# Recognition of a VRR-NUC domain-containing protein by a nanobody

A glutamate on a strand of the target, a VRR-NUC domain-containing protein, sat at the centre of this site, where the starting nanobody met it with both charged and aliphatic side chains. All structures and outcomes described here came from computation and remain unverified by experiment.

Target sequence: MRESAFQKQVIKFLKEKDVWHVKYWAGSQYTKEGIPDILACIDGVFHGIELKTDVGVPSKLQLYNIRKINDSGGEAYILRPKDFESWKERWF

Starting nanobody: QVQLVESGGGLVQAEGSLRLSCLVSGDIVGEGILGWYRQAPGKQREFVARINRKGLINYADSVRGRFTISKDNSKKTLYLQMGSLQPEDTAVYYCRLIVYEIYWGQGTQVTVSS

Backbone model:
């Protein structure tokens, strides 16, 4: 599954669950690099969701941001299509 | 592969206590967010408690004051001490770890009888 198709599925699910979220667009020179693709507030917790294909490799900067979010009391992680059903079942 | 194995579930009478354990394979137990979730039959999965790498702890309102989350990195184990148990606490309890990926255990059954 392509990452863009997976992103649409994740966003559709978040909308269905009435979860505040935003797609982080890194399409300008004024945006930070390595920020997770989707930022969300789930049950009062900040989530940084880094989307990858099942074989995609995160950058060092993406891993750094995941660590920083987690150390700050949020929850950040890589989400892959193979984990999506489990993520949906255990989160909501 | 990272594996999480819950244990310590069982049958207990109301007002009783139970201690759940989650053994994490590998040396990653101290590297991320550890948490407990639960699911009663026919209901959605529910957050119970979590502890992050820095020791920040959060509880669901329904268990605050009755449950205590802790971890022992040297034993690669996450704990949930459950006190003042009620029938509404009956569920399968799942361990979760987030480092960069999300890992789930297979669950342990807790049944609280009146």
């Amino acid at each position: 599954m392509r990452e863009s198709a997976f992103q649409k599925q994740v966003i559709k699910f978040l909308k269905e669950k009435d979860v505040w979220h935003v797609k982080y667009w890194a399409g300008s020179q004024y945006t930070k690099e390595g920020i997770p693709d989707i930022l969300a507030c789930i049950d009062g917790v900040f989530h940084g969701i880094e989307l990858k294909t099942d074989v995609g490799v995160p950058s060092k900067l993406q891993l750094y941001n995941i660590r920083k979010i987690n150390d700050s009391g949020g929850e950040a992680y890589i989400l892959r299509p193979k984990d999506f059903e489990s993520w949906k079942e255990r989160w909501f | 592969q990272v594996q999480l194995v819950e244990s310590g579930g069982g049958l207990v009478q109301a007002e009783g206590s139970l201690r759940l354990s989650c053994l994490v394979s590998g040396d990653i137990v101290g590297e991320g967010i550890l948490g407990w979730y639960r699911q009663a039959p026919g209901k959605q999965r529910e957050f119970v408690a979590r502890i992050n790498r820095k020791g920040l702890i959060n509880y669901a309102d329904s268990v605050r004051g009755r449950f205590t989350i802790s971890k022992d990195n040297s034993k690669k184990t996450l704990y949930l001490q459950m006190g003042s148990l009620q029938p509404e606490d009956t569920a399968v309890y799942y361990c979760r770890l987030i480092v960069y990926e999300i890992y789930w255990g297979q669950g342990t059954q807790v049944t609280v009888s009146s």

Numbering is sequential along each chain and follows no antibody scheme. The glutamate, Glu75, shared its strand with target Tyr77 and Ile78, beside a helix bearing Arg67, Asn70 and Asp71. Each step mutated the best nanobody so far, called the reference, and was compared with it.

## Step 1: G30S, V99A, E101Y

Binder Gly30 in CDR1 made no lasting contact. In CDR3, Val99 grazed target Ile66, Asn70 and Ala76, while Glu101 formed a salt bridge with target Arg80. The variant ranked far lower. It could not be placed reliably on the target, leaving the responsible mutation unknown.

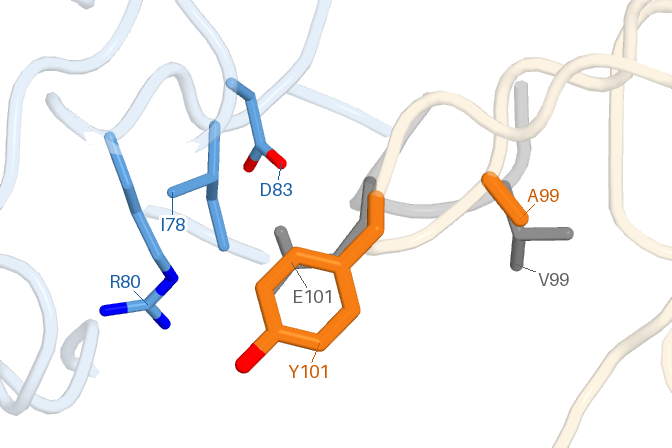
E101Y and V99A on the reference pose near target Ile78, Arg80 and Asp83, with old side chains gray, new ones orange and target residues blue. Here and below, any dashes link polar atoms that lie close in one sampled model; the description keeps to bonds found in a majority of the models.

## Step 2: I33F, L56V, I102V

Binder Ile33 in CDR1 rested against target Asn70 and Glu75, Leu56 in CDR2 brushed target Gly73, and Ile102 in CDR3 met target Tyr77. This combination greatly underperformed in silico. No dependable pose emerged; phenylalanine may have crowded the central glutamate.

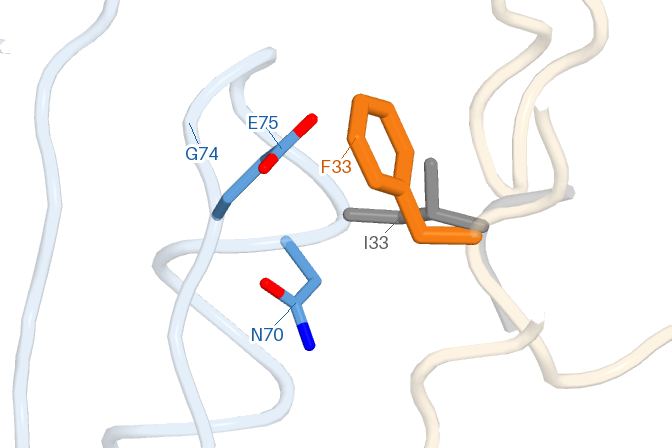
I33F on the reference pose near target Asn70, Gly74 and Glu75.

## Step 3: V99M, Y100W, I102M

Between the binder's lightly engaged Val99 and strand-facing Ile102, Tyr100 covered target Leu63 and Ile66 and hydrogen-bonded, backbone to backbone, with target Ile78. The mutations were predicted to impair binding severely. Placement became uncertain, perhaps because larger side chains disturbed that backbone pairing.

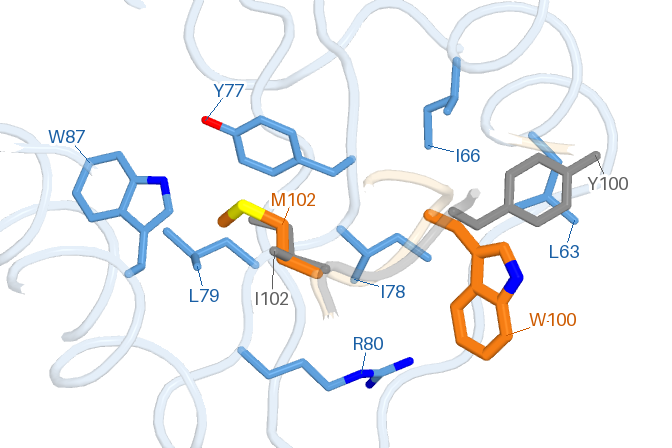
Y100W and I102M on the reference pose near target Leu63, Ile66 and Tyr77.

## Step 4: V29F, L56R, E101Y

Binder Val29 in CDR1 had no stable partner, and Leu56 skimmed target Gly73. Binder Glu101 paired with target Arg80 but lay near the like-charged target Asp83. The variant was a better predicted binder and became the reference.

Binder Tyr101 now lay against target Ile78 and Arg80, whereas Phe29 stayed unengaged and Arg56 only grazed target Ser72 and Gly73. Aromatic packing and relief of repulsion plausibly outweighed the lost salt bridge. E101Y was not isolated, however, and had not sufficed in step 1.

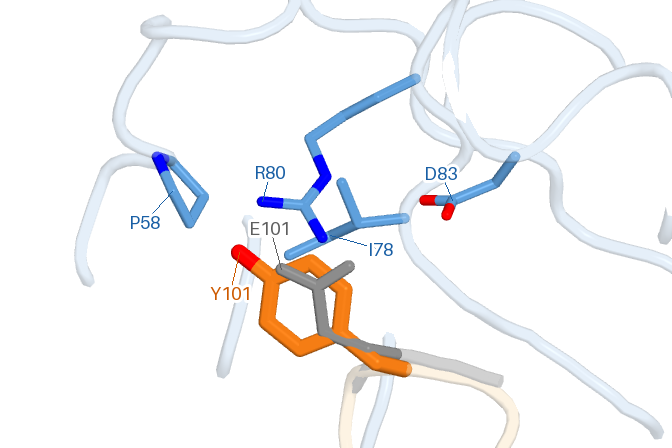
E101Y near target Ile78, Arg80 and Asp83.

## Step 5: N52D, Y101F, I102S

Binder Asn52 in CDR2 hydrogen-bonded to the backbone of target Asn70, while Tyr101 and Ile102 covered the target strand. A much poorer predicted binder resulted, with no settled pose. Aspartate cannot donate a hydrogen bond and serine offers little nonpolar surface; either could have mattered.

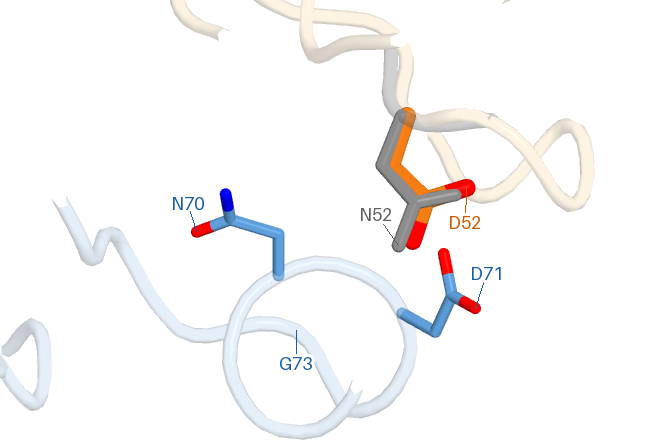
N52D on the reference pose near target Asn70, Asp71 and Gly73.

## Step 6: R50Y, K54P, R96K

Binder Arg50 in CDR2 and Arg96 in CDR3 formed salt bridges with target Glu75, and binder Lys54 leaned on target Asp71. The design fell far lower in rank. Its orientation was unresolved, possibly because tyrosine removed a complementary charge or proline distorted CDR2.

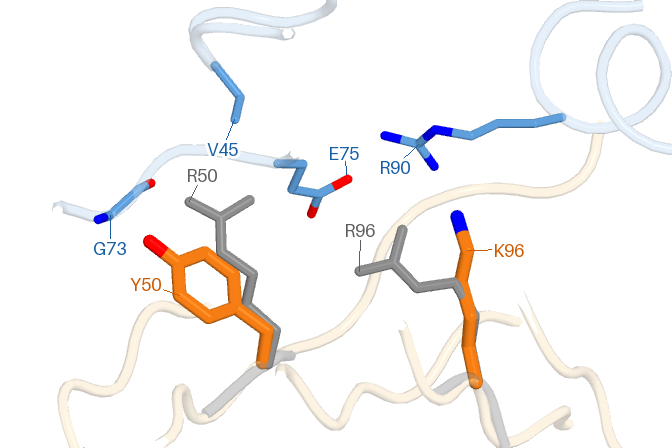
R50Y and R96K on the reference pose near target Val45, Glu75 and Arg90.

## Step 7: R53Y, K54N, Y101F

Binder Arg53 paired with target Asp71 and lay against target Arg67 despite their like charges. Binder Lys54 also touched that aspartate, and Tyr101 met target Ile78 and Arg80. Predicted binding was sharply impaired. No reliable complex formed, perhaps because CDR2 had lost positive charge facing the aspartate.

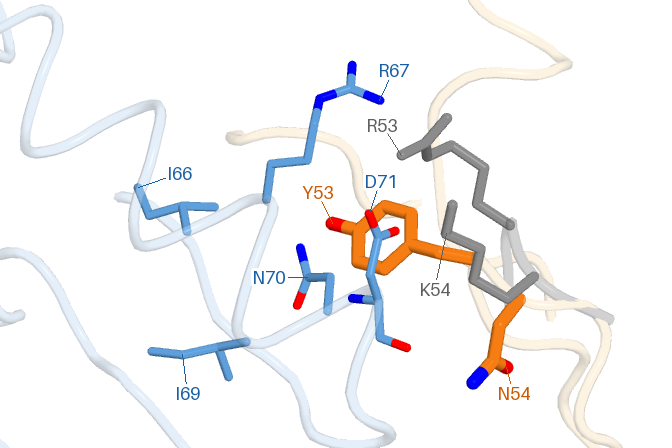
R53Y and K54N on the reference pose near target Arg67, Asn70 and Asp71.

## Step 8: R53Y, Y100N

Binder Arg53 and Tyr100 held the target helix, around Asp71 and Leu63 respectively. Their replacements underperformed heavily in silico. The pose was indeterminate, consistent with losing ionic and nonpolar support together.

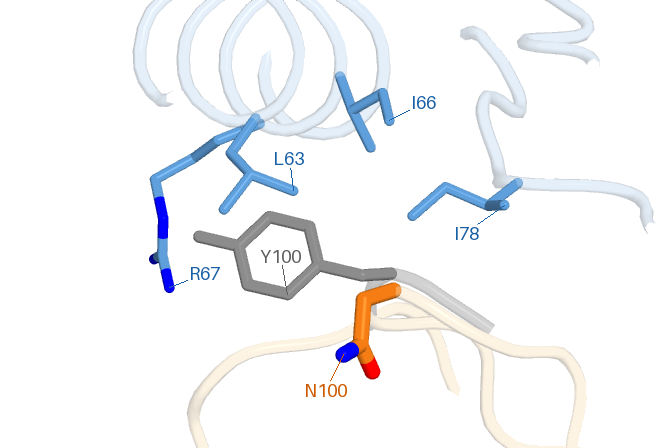
Y100N on the reference pose near target Leu63, Ile66 and Ile78.

## Step 9: I33Y, R56S, R96K

Binder Ile33 and Arg96 converged on target Glu75, with binder Arg56 at the periphery. This variant ranked much lower.

Binder Tyr33 and Tyr37 gained hydrogen bonds to the glutamate, Lys96 kept the salt bridge, and Ser56 made no lasting contact. However, binder Arg50 lost its salt bridge, and Asn52 and Val99 lost hydrogen bonds to target Asn70. The new bonds apparently displaced a more favorable network.

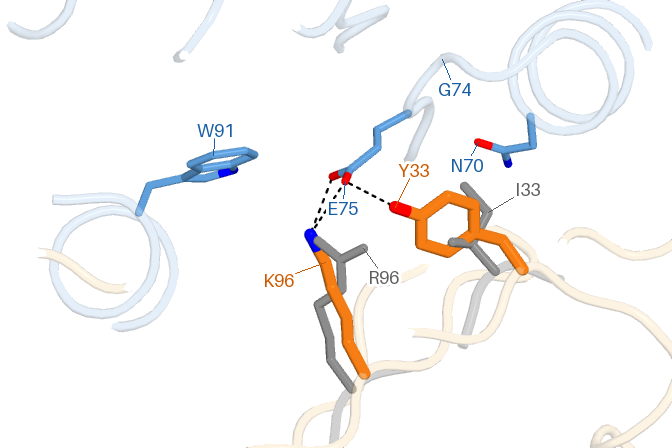
I33Y and R96K near target Asn70, Glu75 and Trp91.

## Step 10: R50T, V99I, Y101A

Binder Arg50 reached target Val45, Gly73 and Glu75, the binder's Val99 backbone bonded to target Asn70, and Tyr101 covered target Ile78. The mutations were predicted to impair binding greatly. No clear pose remained; threonine and alanine were probably too short to maintain the old contacts.

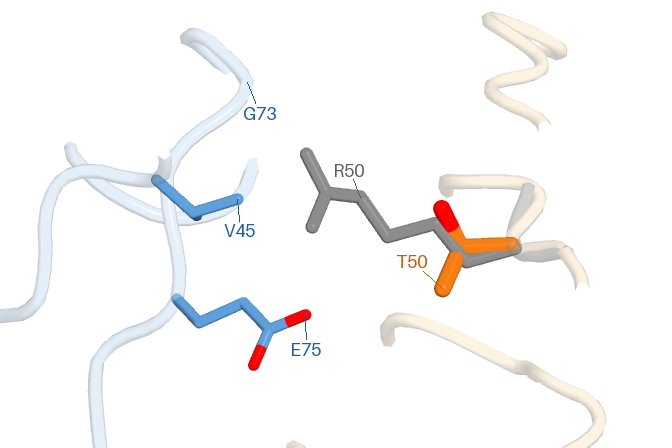
R50T on the reference pose near target Val45, Gly73 and Glu75.

## Step 11: R50Y, V99T

Binder Arg50 paired with target Glu75, and binder Val99 bonded to target Asn70. The double mutant was a far poorer predicted binder. Its placement was doubtful, plausibly through charge loss, although the polar threonine may have contributed.

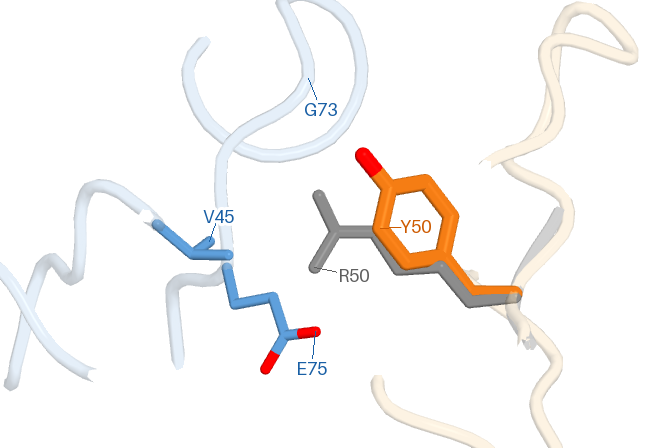
R50Y on the reference pose near target Val45, Gly73 and Glu75.

## Step 12: K54I, Y100W, Y101G

Binder Lys54 touched target Asp71, while the CDR3 tyrosines spanned target Leu63, Ile66, Ile78 and Arg80. In silico, the variant underperformed by a wide margin and lacked a defined pose. Tryptophan may have fitted poorly, or glycine loosened the loop.

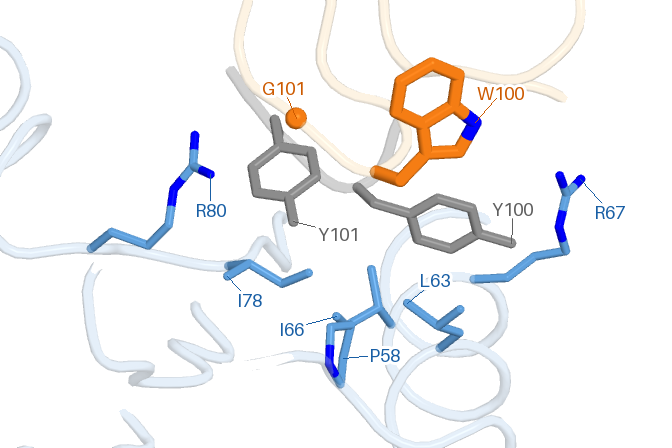
Y100W and Y101G on the reference pose near target Leu63, Ile78 and Arg80.

## Step 13: R56T, R96K, I98T

Binder Arg56 brushed the site's edge, Arg96 paired with target Glu75, and Ile98 lay across target Glu75 and Tyr77. The result ranked far lower.

Binder Thr56 disengaged, but Lys96 kept the salt bridge, and Thr98 retained its packing and hydrogen-bonded to the glutamate. Binder Lys96 and Ile102 also reached target Trp91. These contacts did not explain the decline.

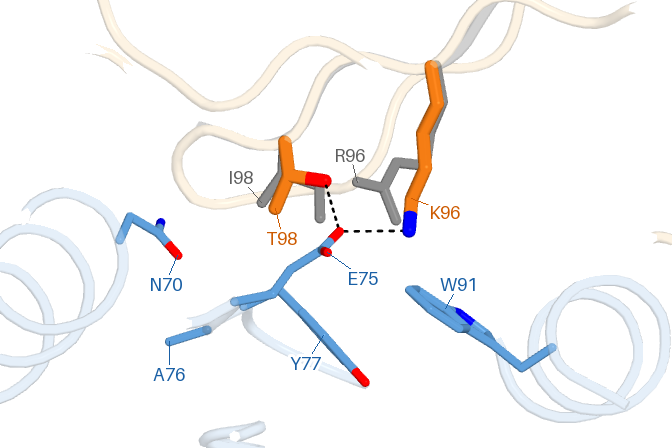
I98T and R96K near target Glu75, Tyr77 and Trp91.

## Step 14: E31Q, I98N, I102V

Binder Glu31 in CDR1 formed a salt bridge with target Arg67, and both isoleucines pressed against target Tyr77. Binding was predicted to be strongly impaired. The pose was unreliable, possibly reflecting the neutralized charge and reduced nonpolar cover for the ring.

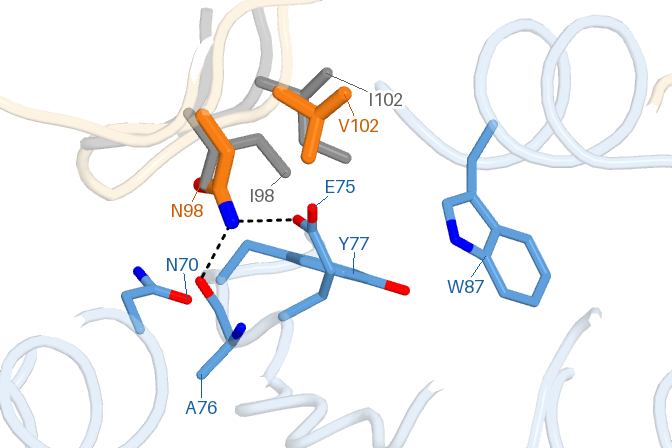
I98N and I102V near target Glu75, Tyr77 and Trp87.

## Step 15: R50Y, Y100G

Binder Arg50 engaged target Glu75, and binder Tyr100 shielded target Leu63 and Ile66. Replacing both gave a much poorer predicted binder. No convincing arrangement appeared, presumably because tyrosine supplied no charge and glycine no side chain.

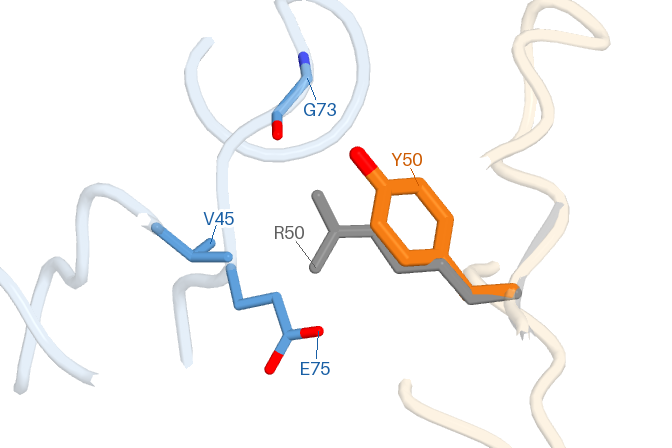
R50Y on the reference pose near target Val45, Gly73 and Glu75.

## Step 16: E31Q, I98K, Y100V

Binder Glu31 and Tyr100 contacted the target helix, and Ile98 the target strand. The design markedly underperformed in silico and could not be positioned with confidence. Despite the nearby glutamate, lysine may have been costly to bury, though the other mutations could equally have been responsible.

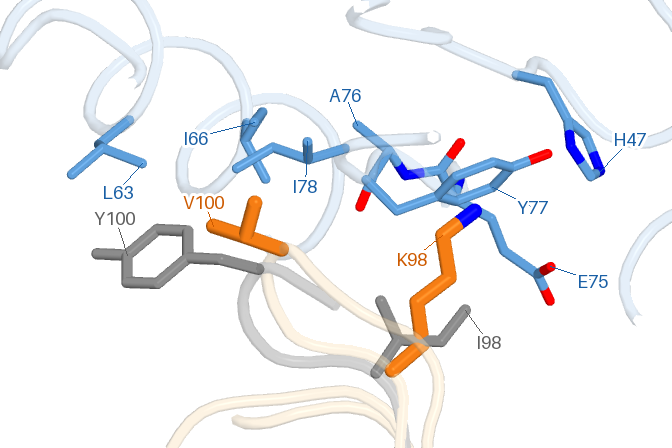
Y100V and I98K on the reference pose near target Ile66, Glu75 and Tyr77.

## Step 17: R53Y, I98Y

Binder Arg53 bridged to target Asp71, and binder Ile98 fitted against target Glu75 and Tyr77. With tyrosine at both positions, the nanobody ranked far lower. Its binding mode was unresolved; lost charge pairing and crowding at the strand were both plausible causes.

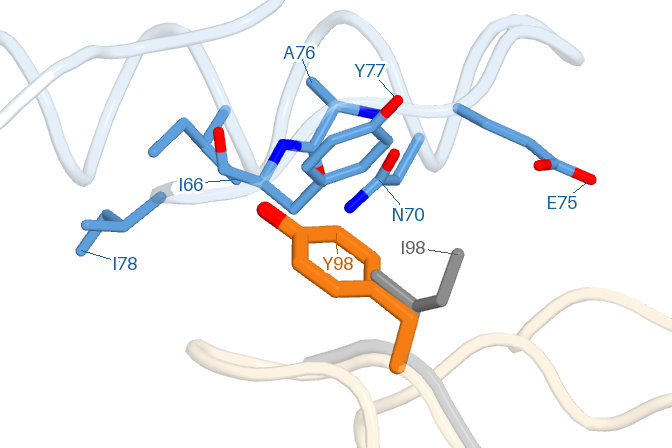
I98Y on the reference pose near target Asn70, Glu75 and Tyr77.

## Step 18: R50K, K54L

Besides pairing with target Glu75, binder Arg50 touched target Val45 and bonded to the target's Gly73 backbone. Binder Lys54 rested on target Asp71. These mutations were predicted to improve binding, and both were kept.

Binder Lys50 retained only the salt bridge, Leu54 preserved the packing, and framework Arg45 gained a salt bridge with target Glu89. Charge thus seemed the important property at position 50 and dispensable at 54, although neither mutation was tested alone.

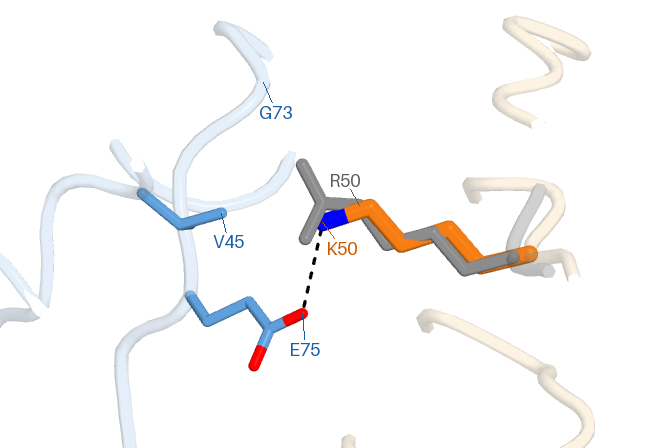
R50K near target Val45, Gly73 and Glu75.

## The design carrying V29F, R50K, K54L, L56R and E101Y

The best design combined the mutations of steps 4 and 18 and ranked far higher than the start, with a confidently predicted interface.

Final nanobody: QVQLVESGGGLVQAEGSLRLSCLVSGDIFGEGILGWYRQAPGKQREFVAKINRLGRINYADSVRGRFTISKDNSKKTLYLQMGSLQPEDTAVYYCRLIVYYIYWGQGTQVTVSS

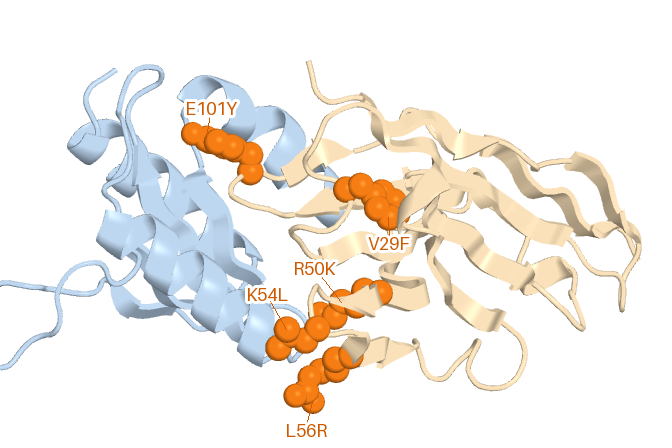
The whole final complex, with the target pale blue, the binder pale orange and side chains differing from the start as orange spheres.

## What the predictions favored

The predictions favored positive charges facing target Glu75: lysine or arginine at binder position 50 and arginine at 96. Isoleucines at binder positions 33, 98 and 102 supplied packing around that glutamate and target Tyr77. Binder Tyr100 suited the helix's nonpolar patch, and Tyr101 suited target Ile78 and Arg80. Binder Glu31, Asn52 and Arg53 complemented target Arg67, the Asn70 backbone and Asp71, respectively, while binder positions 29, 54 and 56 accepted some change.

Because mutations always came in groups, the cautions remained provisional. The predictions disfavored designs that removed charge at binder positions 31, 50 or 53, put lysine at 96, replaced Tyr100, or exchanged the interface isoleucines for aromatic, polar or smaller residues, even when new hydrogen bonds appeared.